# Fitting a helical minibinder to PTS sugar transporter subunit IIA

The starting design is a 92-residue minibinder that lays its third helix across PTS sugar transporter subunit IIA from Mammaliicoccus, with helices 2 and 4 adding contacts alongside.

Target sequence: MKNDATNVFQKNMILLDSEVKSQDEAISKLIQQAENMDLLSDVDLFRESVNEREKIASTAVGYNIALPHGKSNSVKSPFIGFLQSKKSFKWNEDGDEFVTLIFMIAVPEDDSNNLHLKFISRLSKKLLDEEFREFLTETKSKSEAYKFLNDVINN

Starting binder: GKDEILSLAKKVAGVAEEVVKKAPQYKGYQDMLAEVANEIANNDKYRKTHLKLFQFVLASLSYDLRQAKFEKKAIEQFESLLKQLVEADKRS

Predicted starting complex, target first:
């Protein structure tokens, strides 16, 4: 089965106004939601893959945005989770980067279509778009966020 | 400063070229690193942001190479250069 980039955002993987205070809490909340949606066959294995990426260098990229990600056989199909934090928080305890917008990118280990890089490339180009950041920081509608994010990924 | 960062980015480009010769599927990373390095060189307004993005992309490439069990030498070169970039960023 081929992975279709147009299906990577799902409305229920959009978590708005979330009460999280740390990187671990944000990642855990997104992983728990992905488990609830049956997107992961092994939560612990996926969490390990995300943590291994984070150990290489921080996934905070400025403008209050973080892009944690993992490549793992536990991912049933590619997805991106979005978490909007109610308050900004420090992404790394020993760093100085604060975040409010978290995108978790998950791809299977056999990612022959390079969806991992594709998602990173598209999202990173939007980092400089102030309207993109303001909308996602302020939105209270999952449906509007879902449509907005699908447009960004597919266009 | 800027000259040090661009020197490190050039070394990253050299290692990436050798990786892509052996594994063309990583061409997209090479291209993105080059694009972001050009922004660091030419876009004073957003240089700090592009430096963070360069570090992010380089770490993501290193991660993908680890997952694929690619040559340890290339991974070590990327991660050594990444450490130097992080230190240079802190000094700026």
């Amino acid at each position: 089965m081929k992975n279709d980039a147009t299906n990577v955002f799902q409305k229920n993987m959009i978590l708005l106004d979330s009460e999280v205070k740390s990187q671990d809490e944000a990642i855990s909340k997104l992983i728990q939601q992905a488990e609830n949606m049956d997107l992961l066959s092994d939560v612990d294995l996926f969490r390990e893959s995300v943590n291994e990426r984070e150990k290489i260098a921080s996934t905070a990229v400025g403008y209050n945005i973080a892009l944690p990600h993992g490549k793992s056989n536990s991912v049933k199909s590619p997805f991106i989770g979005f978490l909007q934090s109610k308050k900004s928080f420090k992404w790394n305890e020993d760093g100085d980067e604060f975040v409010t917008l978290i995108f978790m990118i998950a791809v299977p280990e056999d990612d022959s279509n390079n969806l991992h890089l594709k998602f990173i490339s598209r999202l990173s180009k939007k980092l400089l778009d102030e309207e993109f950041r303001e909308f996602l920081t302020e939105t209270k509608s999952k449906s509007e966020a879902y449509k907005f994010l699908n447009d960004v990924i597919n266009n | 400063g800027k000259d040090e960062i661009l020197s490190l980015a050039k070394k990253v480009a050299g290692v990436a070229e050798e990786v892509v010769k052996k594994a063309p599927q990583y061409k997209g990373y090479q291209d993105m690193l080059a694009e972001v390095a050009n922004e660091i060189a030419n876009n004073d307004k957003y240089r700090k942001t592009h430096l963070k993005l360069f570090q992010f992309v380089l770490a993501s490439l290193s991660y993908d190479l680890r997952q694929a069990k690619f040559e340890k030498k290339a991974i070590e070169q990327f991660e050594s250069l990444l450490k130097q970039l992080v230190e240079a960023d802190k000094r700026s």

Binder helix 3 runs from T49, beside target Y63 and L128, through F56, against target T59 and V61, to S60, Y63 and D64, which meet a polar region around target R53, H69 and K71. Binder helix 2 rests on target L117, I120 and S121.

Every structure and binding effect described here comes from computation, not experiment. Each mutant is compared with the template, the best design so far, and mutations always refer to the binder.

## The middle of helix 3

What does S60L do by replacing a small polar side chain with a branched hydrophobic one?

Result: Predicted binding is greatly reduced. The serine hydrogen-bonds to target R53 and H69. Leucine touches target H69, H116 and L117 but cannot make those bonds, and the added nonpolar contact appears to be a poor substitute.

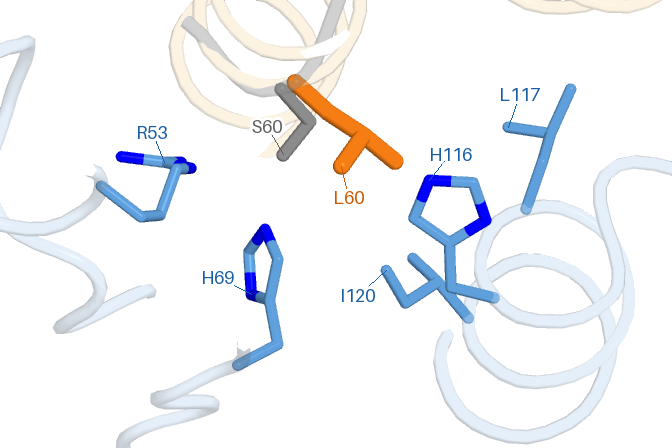
S60L beside target R53, H69, H116 and L117, with the old side chain in gray, the new one in orange and target residues in blue. Here and below, any dashes link polar atoms that lie close in one sampled model; the discussion ignores those that don't recur across predictions.

How does A59F, one position earlier, fare?

Result: This mutant is predicted to bind far worse. Alanine sits against target I56, and phenylalanine also reaches A57. However, binder S60 loses its hydrogen bonds to target R53 and H69, and the binder F56 backbone lets go of R53. The ring may push the helix away from its polar partners.

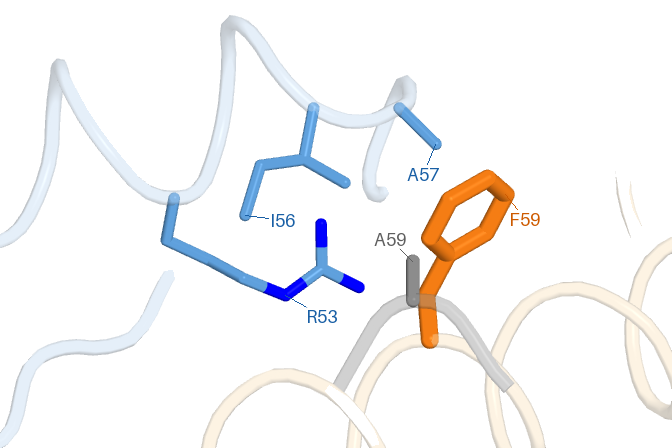
A59F with target R53, I56 and A57.

What happens when S60D is paired with L82V in helix 4?

Result: The pair brings a predicted loss. Aspartate forms a salt bridge with target R53 and keeps the hydrogen bond to H69, but valine only grazes target I56 and A57, which leucine covers. Binder Y63 also loses its bond to the target K71 backbone. Either mutation could be responsible.

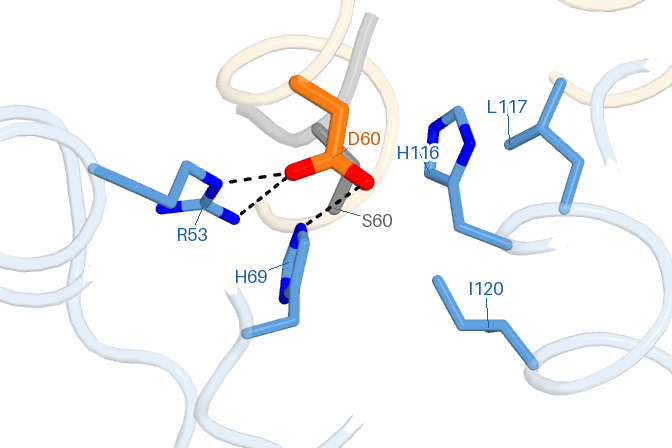
S60D with target R53, H69, H116, L117 and I120.

## Binder Y63 and the helix 2 flank

What comes of combining M32A in helix 2 with Y63K in helix 3?

Result: There is a large predicted loss. The binder tyrosine spreads across target E52, R53, I56 and H69 and hydrogen-bonds to the backbones of S49 and K71, whereas lysine touches only R53. Alanine keeps methionine's contact with target S121 but gives up I120. Binder S60 loses its hydrogen bonds too, and the effects of the two mutations cannot be separated.

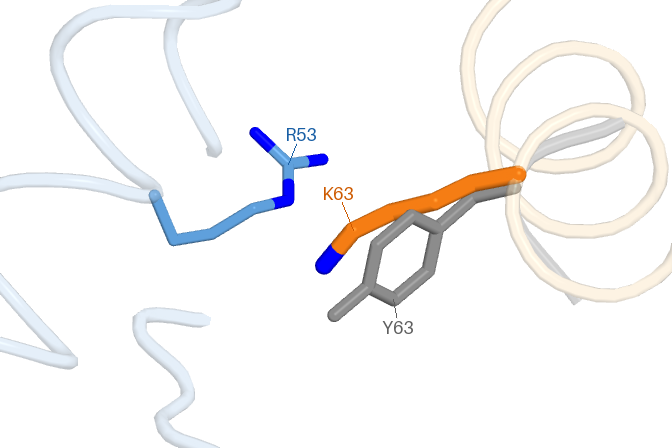
Y63K near target R53, with the old binder laid onto the new pose.

How does Y63H, a smaller ring, behave on its own?

Result: It is predicted to impair binding. Histidine stays against target E52, R53 and I56 but loses the contacts with H69, G70 and H116 and the backbone bonds to S49 and K71. In this template, tyrosine's reach and hydroxyl seem to matter.

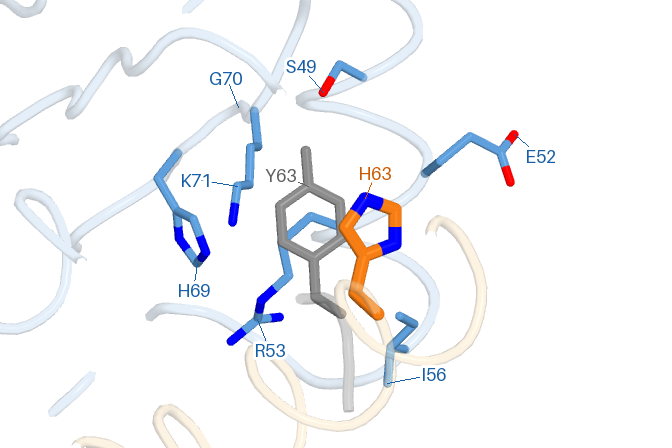
Y63H among target S49, E52, R53, I56, H69 and K71.

And Y63L together with Q25H, in a binder loop?

Result: Predicted binding is reduced. H25 gains a backbone hydrogen bond with target N114, which glutamine hardly reaches. Leucine retains only target R53 and I56 from tyrosine's footprint. Given Y63H, position 63 is the likelier cause, though this mutant does not isolate it.

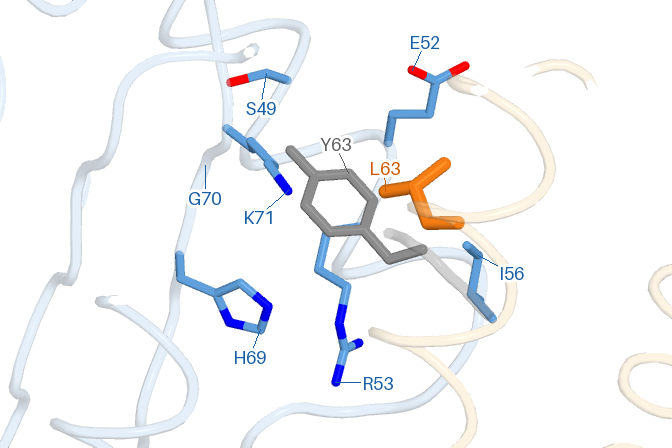
Y63L with target S49, E52, R53, I56, H69 and K71.

## The start of helix 3 and the patch at target I56

What is the effect of T49Y, near the beginning of helix 3?

Result: Predicted binding is improved, and this mutant becomes the template. Threonine touches target Y63 and L128. Tyrosine keeps these, extends to V61 and S124, and hydrogen-bonds to the S124 backbone. A long aromatic with a polar tip plausibly suits this mostly hydrophobic patch. Helix 2 also gains contacts, including a salt bridge from binder E35 to target K125.

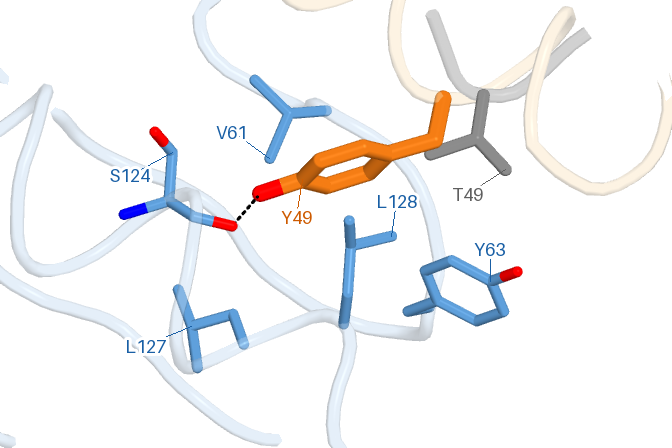
T49Y with target V61, Y63, S124, L127 and L128.

What if H50Y enlarges the next residue while A59G removes a methyl group farther along?

Result: Predicted binding is essentially unchanged, so neither is kept. Y50 leans on target L128, which histidine only brushes, while glycine gives up most of alanine's contact with target I56. The effects may cancel, or each may be small.

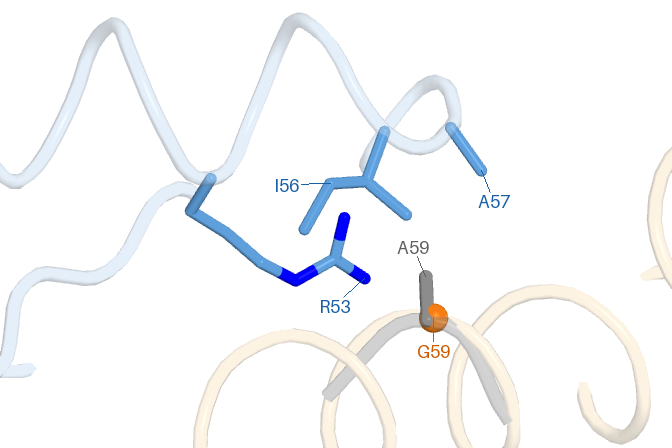
A59G beside target R53, I56 and A57.

How do H50L and the helix 4 mutation L82W perform together?

Result: The mutant is predicted to bind much worse. L50 makes no lasting target contact, and tryptophan meets the same target I56 and A57 as leucine. Binder A59 comes off target I56, and binder Y63 loses target H69 and its bond to the K71 backbone. Crowding by tryptophan is plausible, but H50L may contribute.

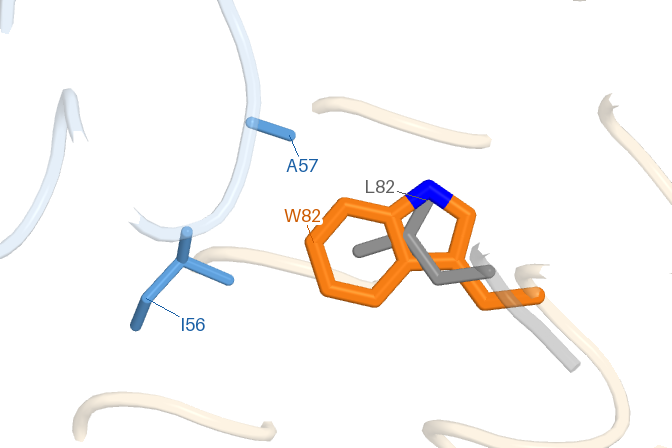
L82W with target I56 and A57.

## Position 52 and helix 2

Does K52R, which keeps a positive charge in helix 3, make a difference?

Result: Predicted binding stays about the same, and the template keeps K52. Arginine reproduces lysine's contact with target V61 and its salt bridge with E97.

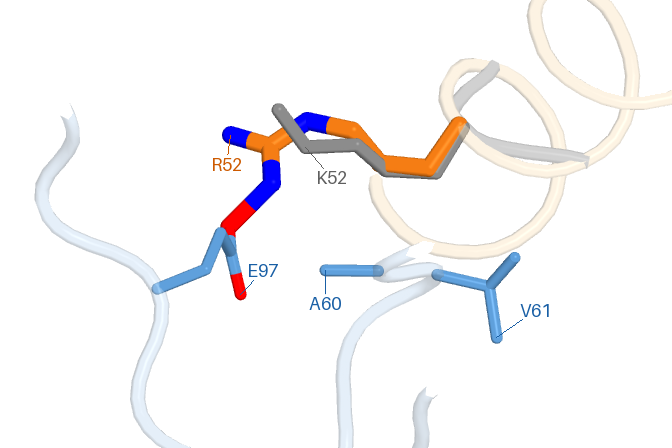
K52R with target A60, V61 and E97.

What about A34S, which adds a hydroxyl to helix 2?

Result: No appreciable change is predicted, and the mutation is not carried forward. Neither alanine nor serine has a steady partner on the target.

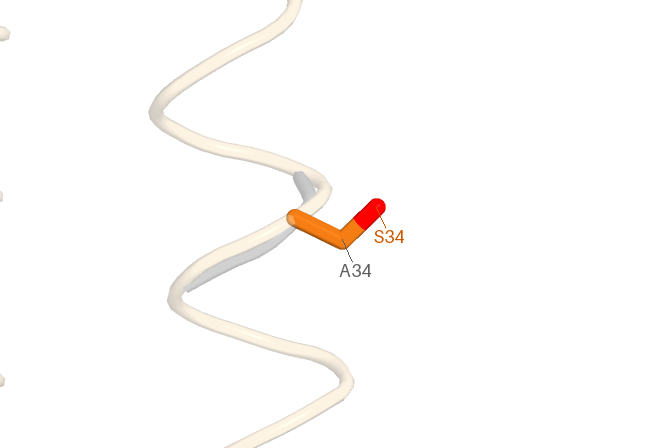
A34S, with no target residue close enough to be drawn.

What follows when K52L removes the charge at position 52?

Result: Predicted binding holds level, leaving the template as it is. Leucine still touches target V61 but cannot pair with E97, suggesting that this salt bridge contributes little overall.

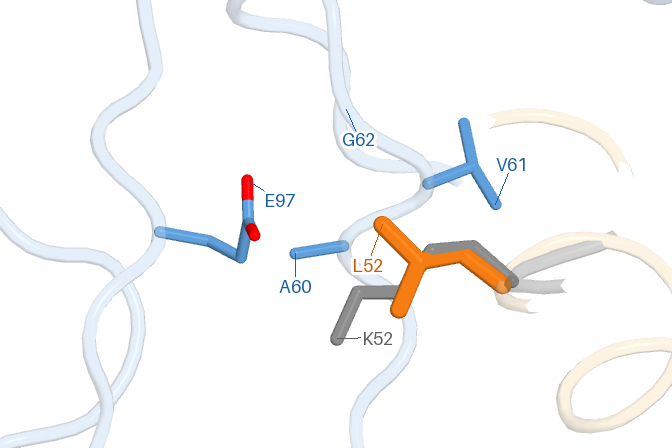
K52L near target A60, V61, G62 and E97.

How does Y29R, an aromatic-to-charged swap in helix 2, turn out?

Result: It is predicted to bind about as well as the template, which retains Y29. Arginine preserves the contact with target L117, loses the hydrogen bond to H116 and puts a positive charge near target K71. The contacts do not explain why this costs so little.

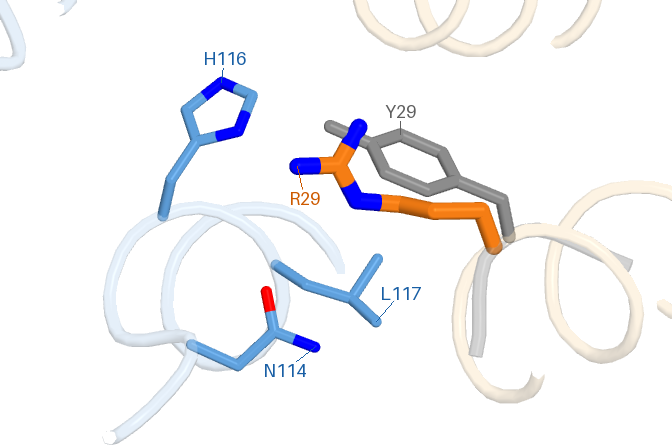
Y29R with target N114, H116 and L117.

## Helix 3 from position 56 to 63

What happens when F56I and S62I place two isoleucines in helix 3?

Result: The pair gives a predicted gain, and both join T49Y in the template. Binder I56 keeps phenylalanine's contacts with target T59 and V61 and its backbone bond to R53, but no longer reaches L67 or I120. Binder I62 settles against target I56, which serine only skims, and binder A59 picks up target A57. Meanwhile, binder Y63 loses target H69 and its bonds to the S49 and K71 backbones. Better hydrophobic cover around target I56 may outweigh these losses, though neither mutation is tested alone.

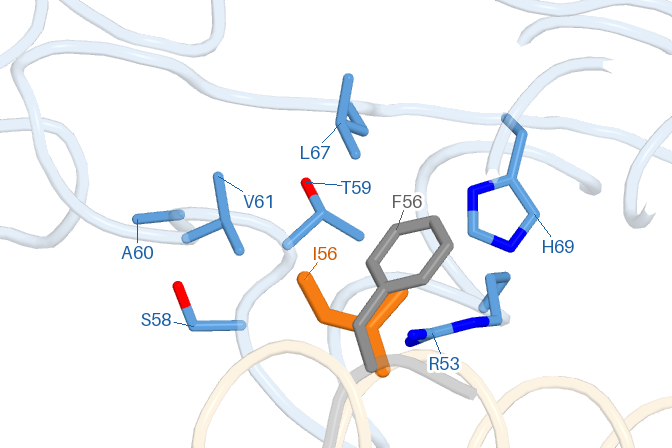
F56I with target R53, T59, V61, L67 and H69.

On this template, what does the acidic mutation Y63E do?

Result: Predicted binding is about unchanged, and tyrosine stays. Glutamate touches target R53 and I56, giving up E52. Tyrosine has already lost its hydrogen bonds here, which may be why replacing it costs less than before, although glutamate is not tried on the earlier template.

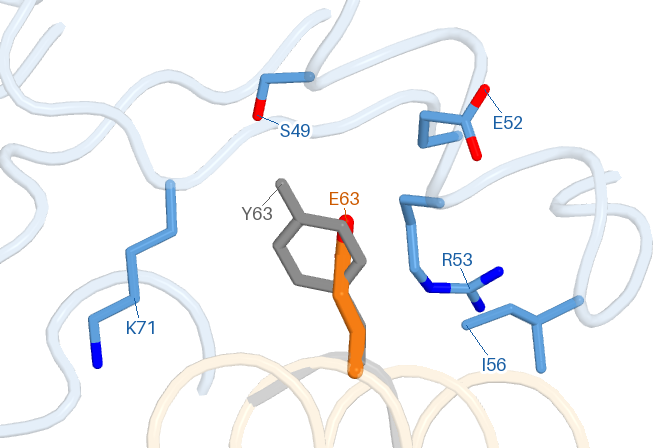
Y63E among target S49, E52, R53, I56 and K71.

## The whole interface

The best design carries T49Y, F56I and S62I and is predicted to bind far better than the start.

Final binder: GKDEILSLAKKVAGVAEEVVKKAPQYKGYQDMLAEVANEIANNDKYRKYHLKLFQIVLASLIYDLRQAKFEKKAIEQFESLLKQLVEADKRS

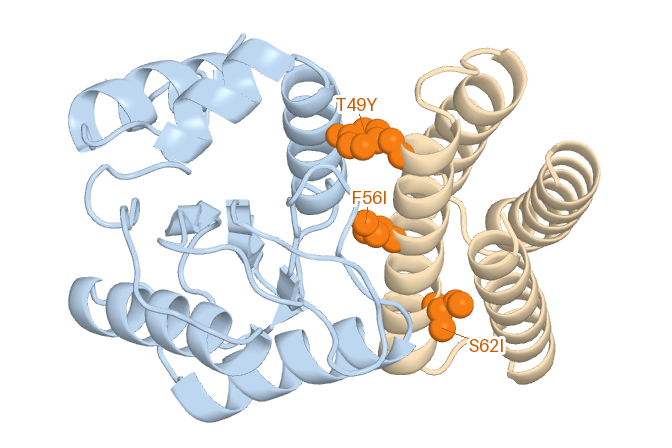
The final complex, with the target in pale blue, the binder in pale orange and side chains that differ from the start as orange spheres.

## What this target wants from a binder

The predictions favor an interface carried by binder helix 3. Tyrosine at 49 spans target V61, Y63 and L128 and bonds to the S124 backbone. Small, polar serine at 60 engages target R53 and H69. Isoleucines at 56 and 62, favored as a pair, cover target T59, V61 and I56, supported by binder A59 and L82.

At binder position 63, tyrosine is preferred while its hydroxyl reaches the target backbone, and seems less important otherwise. Positions 29, 34 and 52 tolerate the substitutions tried. The predictions argue against leucine at 60, a bulky ring at 59 and, less certainly, resizing L82: extra contact is a poor bargain when it disrupts the hydrogen bonds to target R53 and H69.